Designing a minibinder against bacterial peptidase M15A

The target is peptidase M15A: MFGFGKLDWSDYPNFSADEFACSHCGKNKIKKELLDKLQELRTYLDFSFVISSGYRCSEHPAEIKKNTSGTHTQGIAVDILCRGDKAYKIITNAGDYGFTGIGVKQKGNDRFIHLDIASLSNGKVRPTVWSY

The starting binder is: QNLRERLKKGRHEVDVKVTIRDKRGREVTYTATAIFEDGYLKSLIVHDRNVSDENMRLAFLSVKRALRALGLRYDGVTFHLRQQ

The predicted pose of the binder on its target:
């Protein structure tokens, strides 16, 4: 099977690898499964996603106090900077594209939607939605 | 390099220019205000009201790359358009 076991960024015409790199360490361990689903959602919704966060290393300030590995540290989560009708469209369509965790922050100046593909194998009870 | 050291402590607002290349190959430059707290970029406010989603994506990508080149980090960063 072509591309088996390897992440090929040419498969993701609407994203660049550096968008998902950890803000603390600069590495990018985002998973192919996340990108596959994210690209399908992006193609369907037909507007550009502004990625505020992707992979986070275990030393990232947001991750350092966690007892268990977070979804960003596992490479299966993304935060998309958005509000209004775009946030609504992402929220109402994400489940159909395999996203199981939806985190909503739609108050104040820092508005984003968190999407992940976690399950119990990742230590998370899914599907779920939460607010920040 | 002096910028990095000056930004390590306290809150600083810095006006920056962000240049991208759009779909047509043209350079587009935006003015933005970067807010740093204790050496981390916390907020980027692009001054233009009418930035397309794609140009905003490219602008944020450009900023992320610049921070990495300068050895600066970001944490919990809010990226948004001015004039909400």
């Amino acid at each position: 099977m072509f591309g088996f076991g390897k992440l090929d960024w040419s498969d993701y015409p609407n994203f660049s690898a550096d968008e998902f790199a950890c803000s603390h360490c600069g590495k990018n361990k985002i998973k192919k499964e996340l990108l596959d689903k994210l690209q399908e959602l992006r193609t369907y919704l037909d507007f550009s996603f502004v990625i505020s966060s992707g992979y986070r290393c275990s030393e990232h300030p947001a991750e350092i106090k966690k007892n268990t590995s977070g979804t960003h540290t596992q490479g299966i989560a993304v935060d998309i900077l958005c509000r209004g009708d775009k946030a609504y469209k992402i929220i109402t369509n994400a489940g159909d594209y395999g996203f199981t965790g939806i985190g909503v922050k739609q108050k104040g100046n820092d508005r984003f939607i968190h999407l992940d593909i976690a399950s119990l194998s990742n230590g998370k009870v899914r599907p779920t939605v939460w607010s920040y | 390099q002096n910028l990095r050291e000056r930004l390590k402590k306290g809150r600083h607002e810095v006006d920056v220019k962000v240049t991208i290349r759009d779909k047509r190959g043209r350079e587009v430059t935006y003015t933005a205000t970067a807010i740093f707290e204790d050496g981390y970029l916390k907020s980027l406010i692009v001054h233009d009201r009418n930035v397309s989603d794609e140009n905003m994506r490219l602008a944020f990508l450009s900023v992320k790359r610049a921070l990495r080149a300068l050895g600066l980090r970001y944490d919990g960063v809010t990226f948004h358009l001015r004039q909400q």

All structures and binding outcomes here are computed rather than measured.

What does the binder edit Arg73Tyr do to affinity for the target? It leaves predicted affinity about the same, so the starting design stays. In a binder loop, Arg73 rests against target His24. Tyrosine keeps that contact and also reaches target Ser23, which suggests that the positive charge is dispensable here.

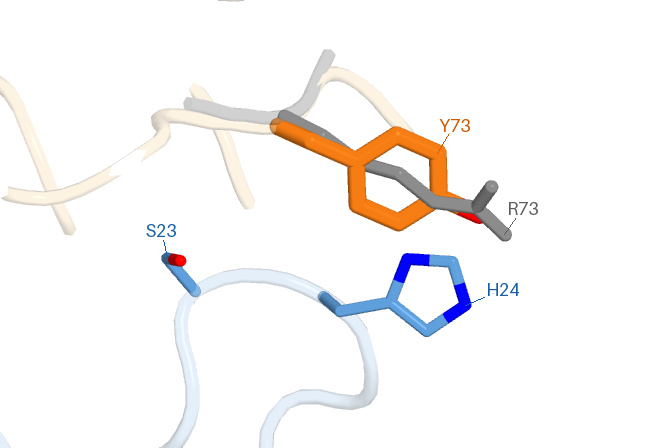
Arg73Tyr is shown with the old side chain in gray, the new one in orange, and target Ser23 and His24 in blue. The close-ups each come from a single predicted structure, whose polar contacts are dashed; some don't hold up in repeat predictions, and the text doesn't count them.

How does Lys64Ala alter the way the binder recognises the target? Predicted recognition worsens, and the edit is dropped. From the binder's second helix, Lys64 donates hydrogen bonds to the backbone of target Glu19 and Ile51. Alanine has neither the reach nor the amino group for this and makes no lasting contact.

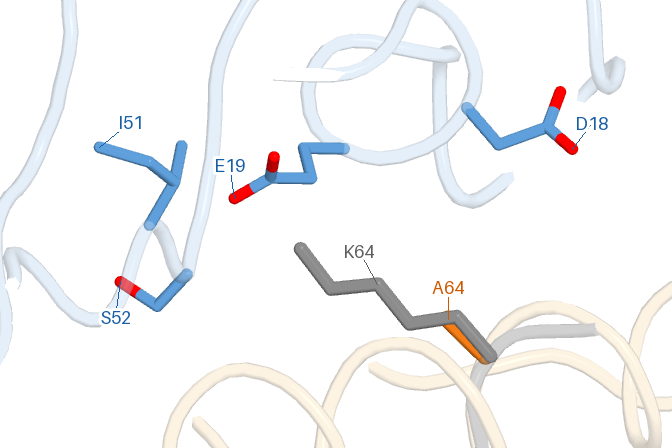
Lys64Ala is shown with target Asp18, Glu19, Ile51 and Ser52.

If Phe60Met and Leu61Ala are introduced together, does binding go down? Yes, it is predicted to drop, and neither edit is kept. In the second helix, Phe60 lies against target Val50 and Leu81, whereas methionine meets Val50 and Ser52. Binder Leu61 leans on target Asp18 and Glu19, which alanine only grazes. Either loss of packing could be responsible.

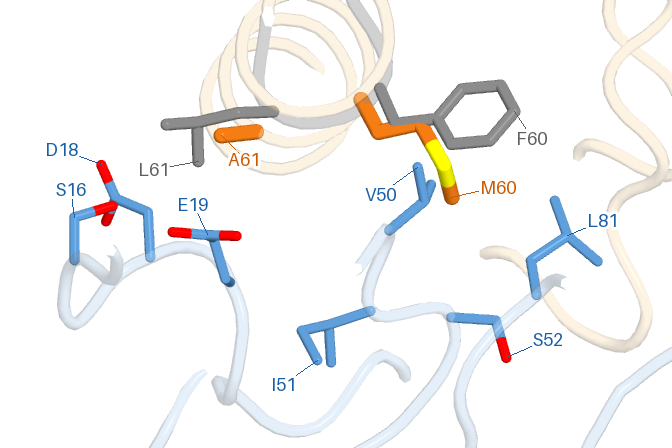
Phe60Met and Leu61Ala are shown with target Asp18, Glu19, Val50, Ser52 and Leu81.

How would you characterise the impact of Arg57Trp on the bound state? The modelled bound state is greatly destabilised, so arginine stays. Arg57, in the second helix, forms a salt bridge with target Glu19 and a hydrogen bond to the backbone of target Asn14. A bulky, neutral tryptophan cannot supply that charge pairing, which may be why the variant has no reliable placement on the target.

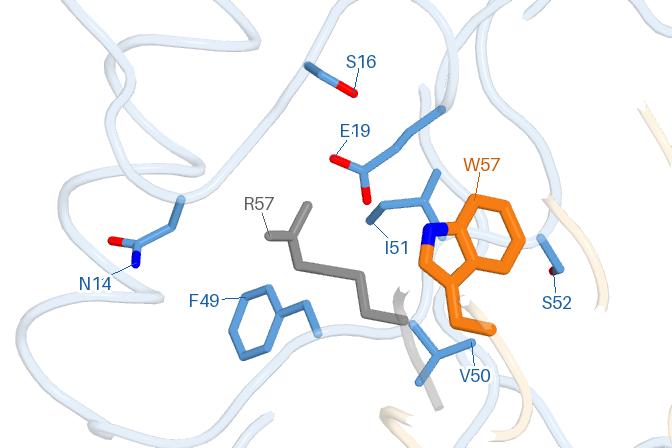
Arg57Trp is shown with target Asn14, Glu19, Phe49 and Val50.

Is a variant with Asp53Glu and Arg57Pro likely to gain or lose affinity? It is predicted to lose a great deal and is set aside. Asp53, also in the second helix, touches target Ser48 and pairs with target Lys86. Glutamate keeps the charge on a longer side chain, while proline removes the arginine's bonds and may distort the helix. No trustworthy complex emerges, and the two effects cannot be separated.

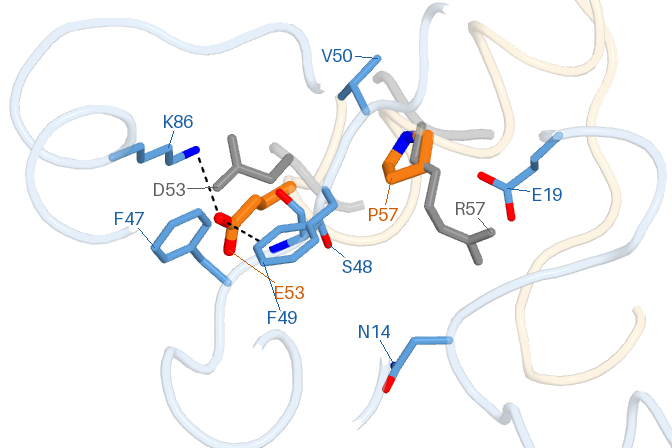
Asp53Glu and Arg57Pro are shown with target Asn14, Glu19, Ser48 and Lys86.

What does Tyr40Leu do to affinity? Predicted affinity is about unchanged, and the edit is not adopted. Tyr40, on the binder's third strand, only brushes target Pro61, and leucine makes no persistent contact, so there seems to be little to lose.

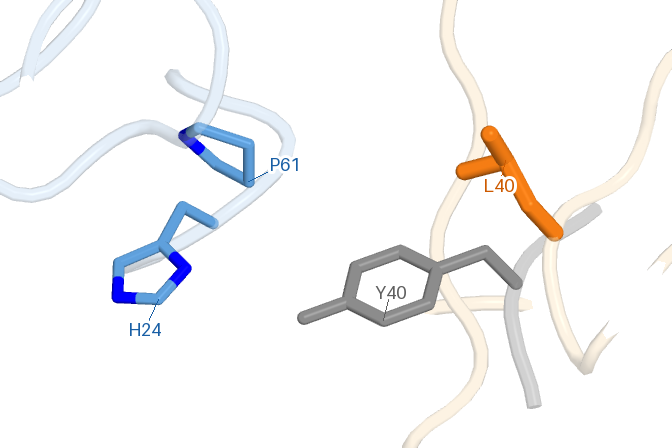
Tyr40Leu is shown with target His24 and Pro61.

How do Glu54Leu and Arg73Ser together alter recognition? It is predicted to worsen sharply, and both edits are discarded. Leucine cannot make the hydrogen bond from Glu54, in the second helix, to target Ser48, and serine offers target His24 less surface than arginine does. The variant's position on the target is uncertain, and this step does not show which edit costs more.

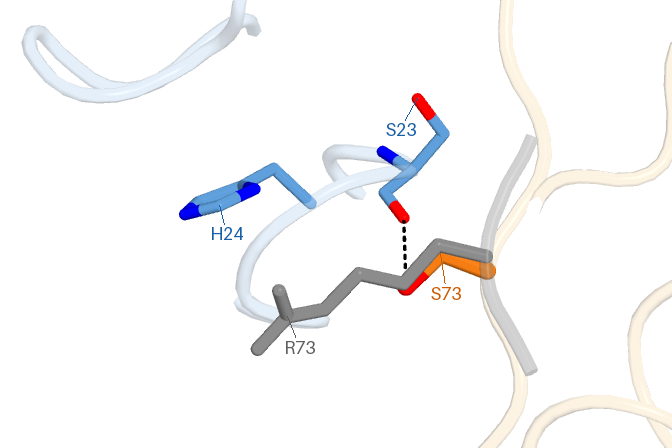
Arg73Ser is shown with target Ser23 and His24.

If Glu54His and Arg57Asn are introduced, does binding go down? Yes, predicted binding falls steeply, and the starting design remains the best design so far. Both new side chains can form hydrogen bonds, but histidine presents a different shape to target Ser48, and the short, neutral asparagine cannot form a salt bridge with target Glu19. No dependable binding arrangement appears, suggesting that polarity alone is not enough for this pair of positions.

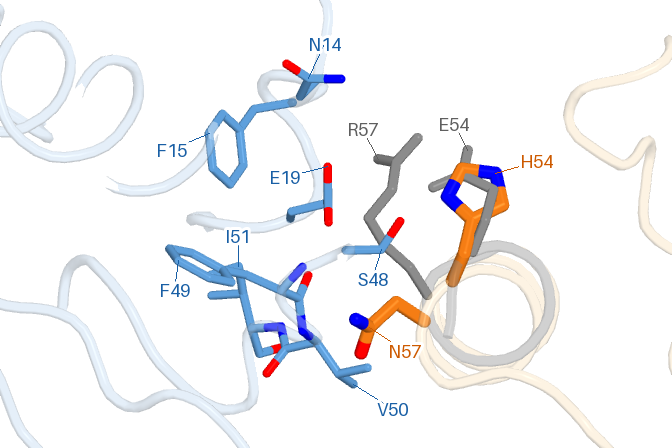
Glu54His and Arg57Asn are shown with target Asn14, Glu19 and Ser48, the variant laid onto the earlier design's pose.

What is the impact of Arg73Tyr with Leu81Pro on the bound state? The modelled bound state is stabilised, and this becomes the best design so far. Tyr73 only skims target Ser23 and His24, and binder position 81, on the fourth strand, has no lasting target contact as leucine or proline. The gains appear elsewhere: binder Tyr74 now lies against target Ser52 and hydrogen bonds to its backbone, and binder Phe79 reaches target Val50. Since Arg73Tyr alone makes little difference, the proline probably matters, by itself or with the tyrosine, perhaps by adjusting how the strand and preceding loop sit.

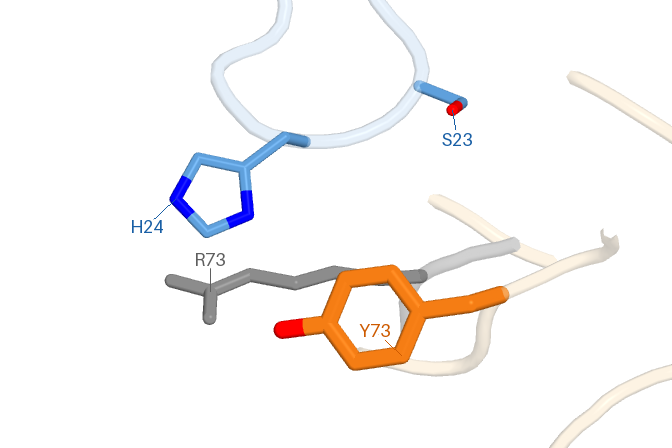
Arg73Tyr is shown beside target Ser23 and His24.

With those two edits in place, is Met56Tyr likely to gain or lose affinity? It is predicted to lose affinity, so methionine stays. At this second-helix position, tyrosine meets target Val50 more fully than methionine does. However, binder Arg57 loses contact with target Phe49, and binder Tyr74 loses its hold on target Ser52. The larger ring may nudge the rest of the interface out of place.

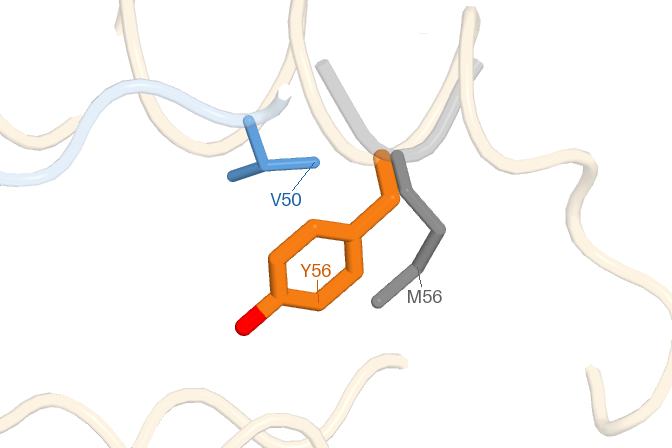
Met56Tyr is shown with target Val50.

What does Glu54Tyr do to affinity? It greatly reduces predicted affinity and is not kept. The glutamate that hydrogen bonds to target Ser48 gives way to a large aromatic group, and the binder can no longer be placed with confidence. This step isolates position 54 and suggests that a carboxylate suits the serine much better than a phenol does.

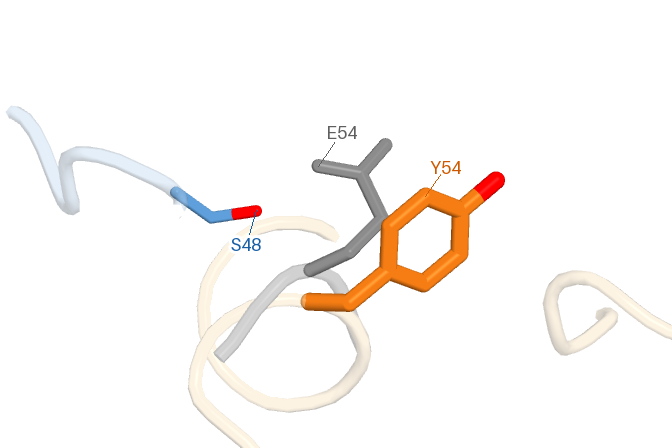
Glu54Tyr is shown with target Ser48.

How do Tyr40Phe and Asp53Asn alter recognition? Predicted recognition becomes much worse, and both edits are dropped. Phe40 makes fuller contact with target Pro61. Asn53 hydrogen bonds to the backbone of target Ser48 and still touches target Lys86, but the salt bridge is gone. Binder Phe60 also parts from target Leu81, and binder Tyr74 from target Ser52. The lost charge is a plausible cause, though neither edit is tested alone.

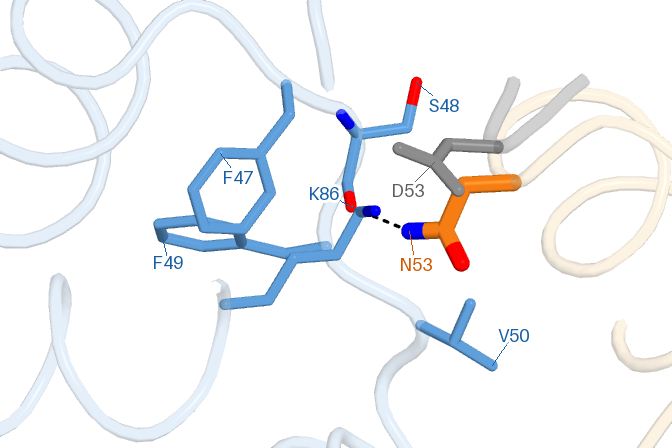
Asp53Asn is shown with target Phe47, Ser48 and Lys86.

If Phe60Ala and Phe79His are introduced, does binding go down? Yes, predicted binding drops heavily, so both phenylalanines stay. Phe60 covers target Val50, Ile51, Ser52 and Leu81, and Phe79 joins it from the fourth strand on Val50 and Leu81. Alanine scarcely reaches Val50, and the more polar histidine holds no contact. The pair appears to dismantle a shared hydrophobic patch, and binder Tyr74 again leaves target Ser52.

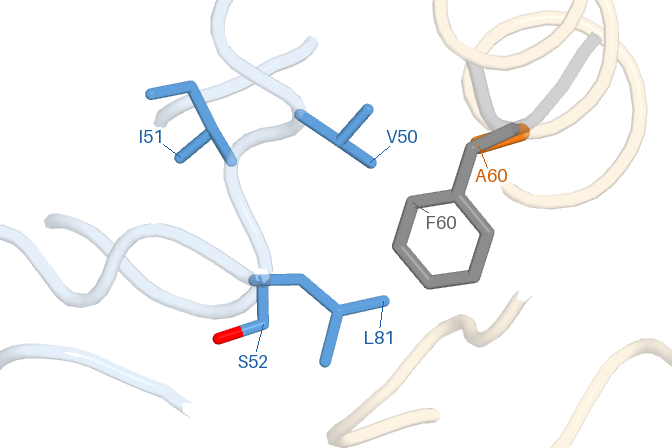
Phe60Ala is shown with target Val50, Ile51, Ser52 and Leu81.

How would you characterise the impact of Leu61Tyr with Phe79Trp? The modelled bound state is strongly destabilised, and neither edit goes forward. Leu61 fits against target Asp18 and Glu19, and Phe79 against target Val50 and Leu81. Both replacements are larger, so crowding is possible, but without a reliable structure for the variant that remains a guess.

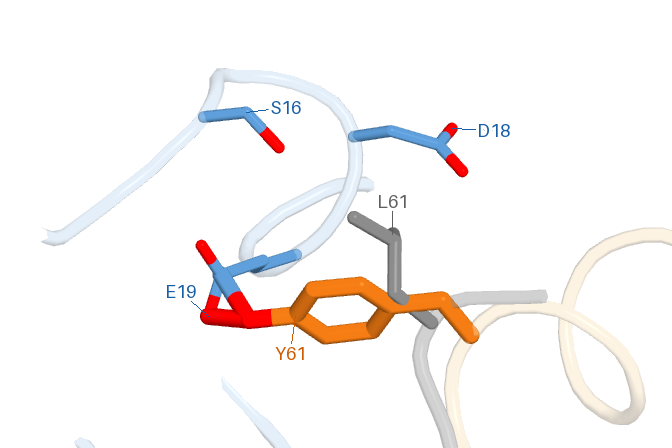
Leu61Tyr is shown with target Ser16, Asp18 and Glu19.

Is the Val77Phe variant likely to gain or lose affinity? A large loss is predicted, and valine is retained. In the binder's loop, Val77 lightly touches target Leu81 and Asp110, while phenylalanine presses on target Asp110 and Phe112. Binder Tyr74 trades its hydrogen bond with target Ser52 for one with Ser23, and binder Arg57 loses its bond to target Asn14 and its contact with Phe49. The ring seems to gain local packing at the expense of the wider fit.

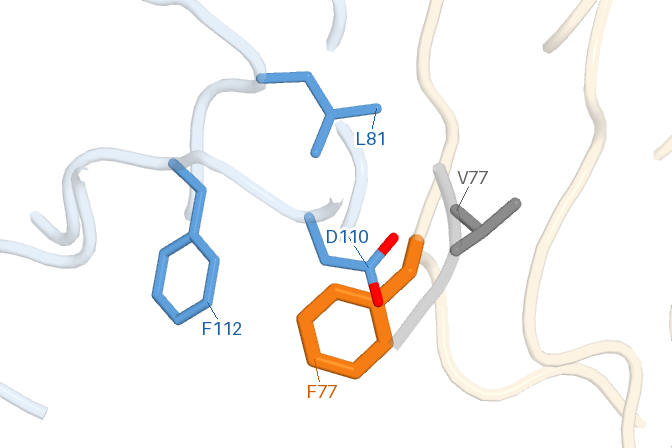
Val77Phe is shown with target Leu81, Asp110 and Phe112.

What does Glu54Arg do to affinity? It cuts predicted affinity sharply and is discarded. Arginine only grazes target Ser48, where glutamate accepts a hydrogen bond, and the binder's packing with target Phe49 and Ser52 through Arg57 and Tyr74 is lost. Together with the other edits at this position, that points to a preference for glutamate's shape and negative charge.

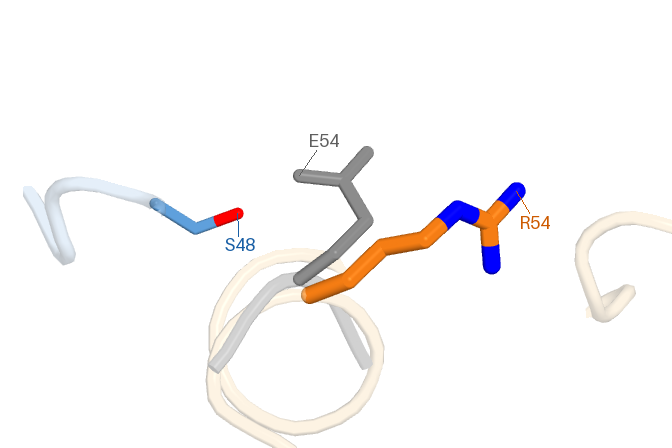
Glu54Arg is shown with target Ser48.

How does Thr78Ala alter recognition? Predicted recognition improves, and the edit joins the best design so far. On the fourth strand, Thr78 rests on target Asn109 and hydrogen bonds to its backbone. Alanine keeps the contact but gives up the bond. Binder Tyr73 now meets target Pro61 and binder Val77 settles onto target Leu81, although binder Tyr74 leaves target Ser23. The smaller side chain may allow the loop a closer fit that outweighs the lost bond.

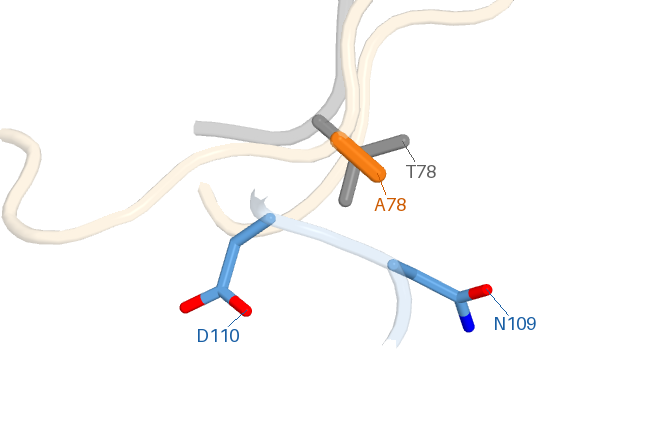
Thr78Ala is shown with target Asn109 and Asp110.

If Arg68Tyr and Tyr74Trp are introduced, does binding go down? Yes, predicted binding falls a long way, and neither edit is kept. Arg68, in the second helix, lies against target Gly26, whereas tyrosine only brushes target Ala21, Cys22 and Ser23. In the loop, Trp74 bonds through its backbone to target His24 in place of tyrosine's grip on target Ser52. The binder shifts, its Lys64 and Tyr73 lose hydrogen bonds to target Ile51 and His24, and its Glu37 comes close to the like-charged target Asp110. Either edit could drive this rearrangement.

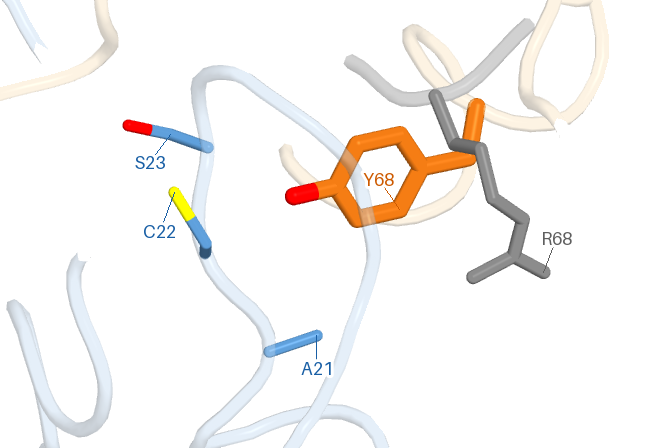
Arg68Tyr is shown with target Ala21, Cys22 and Ser23, the old binder laid onto the new pose.

The best design overall carries Arg73Tyr, Thr78Ala and Leu81Pro. It is predicted to bind far better than the start, with a confidently modelled interface, and its sequence is: QNLRERLKKGRHEVDVKVTIRDKRGREVTYTATAIFEDGYLKSLIVHDRNVSDENMRLAFLSVKRALRALGLYYDGVAFHPRQQ

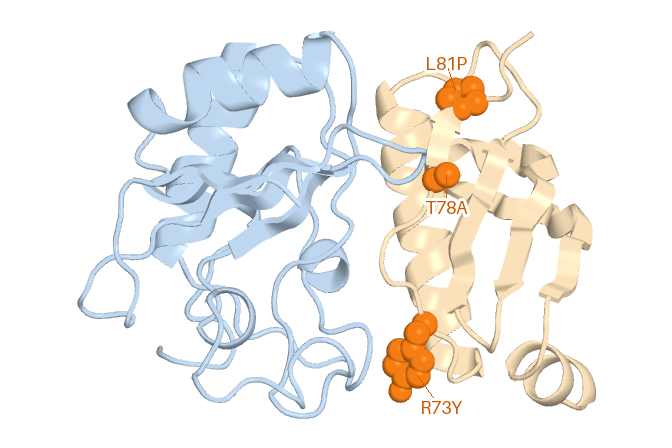
The whole final complex is shown with the target in pale blue, the binder in pale orange, and the side chains that differ from the start as orange spheres.

For this target, the predictions favor a binder whose second helix carries precisely placed charges: Asp53 for target Lys86, Glu54 for target Ser48, Arg57 for target Glu19 and Asn14, and Lys64 for the backbone of target Glu19 and Ile51. Binder Arg65 also pairs with target Asp18, though no step tests it. Alongside these, they favor nonpolar side chains of fitting size, with binder Phe60 and Phe79 over target Val50 and Leu81, and binder Leu61 against target Asp18 and Glu19.

In the binder's loop and fourth strand, the favored arrangement has Tyr73 beside target His24, Tyr74 bonded to the backbone of target Ser52, compact side chains at 77 and 78, and proline at 81. The predictions argue against removing the helix's interface charges, stripping the phenylalanine patch, or adding aromatic bulk at binder positions 56 and 77, where a new local contact comes with losses elsewhere.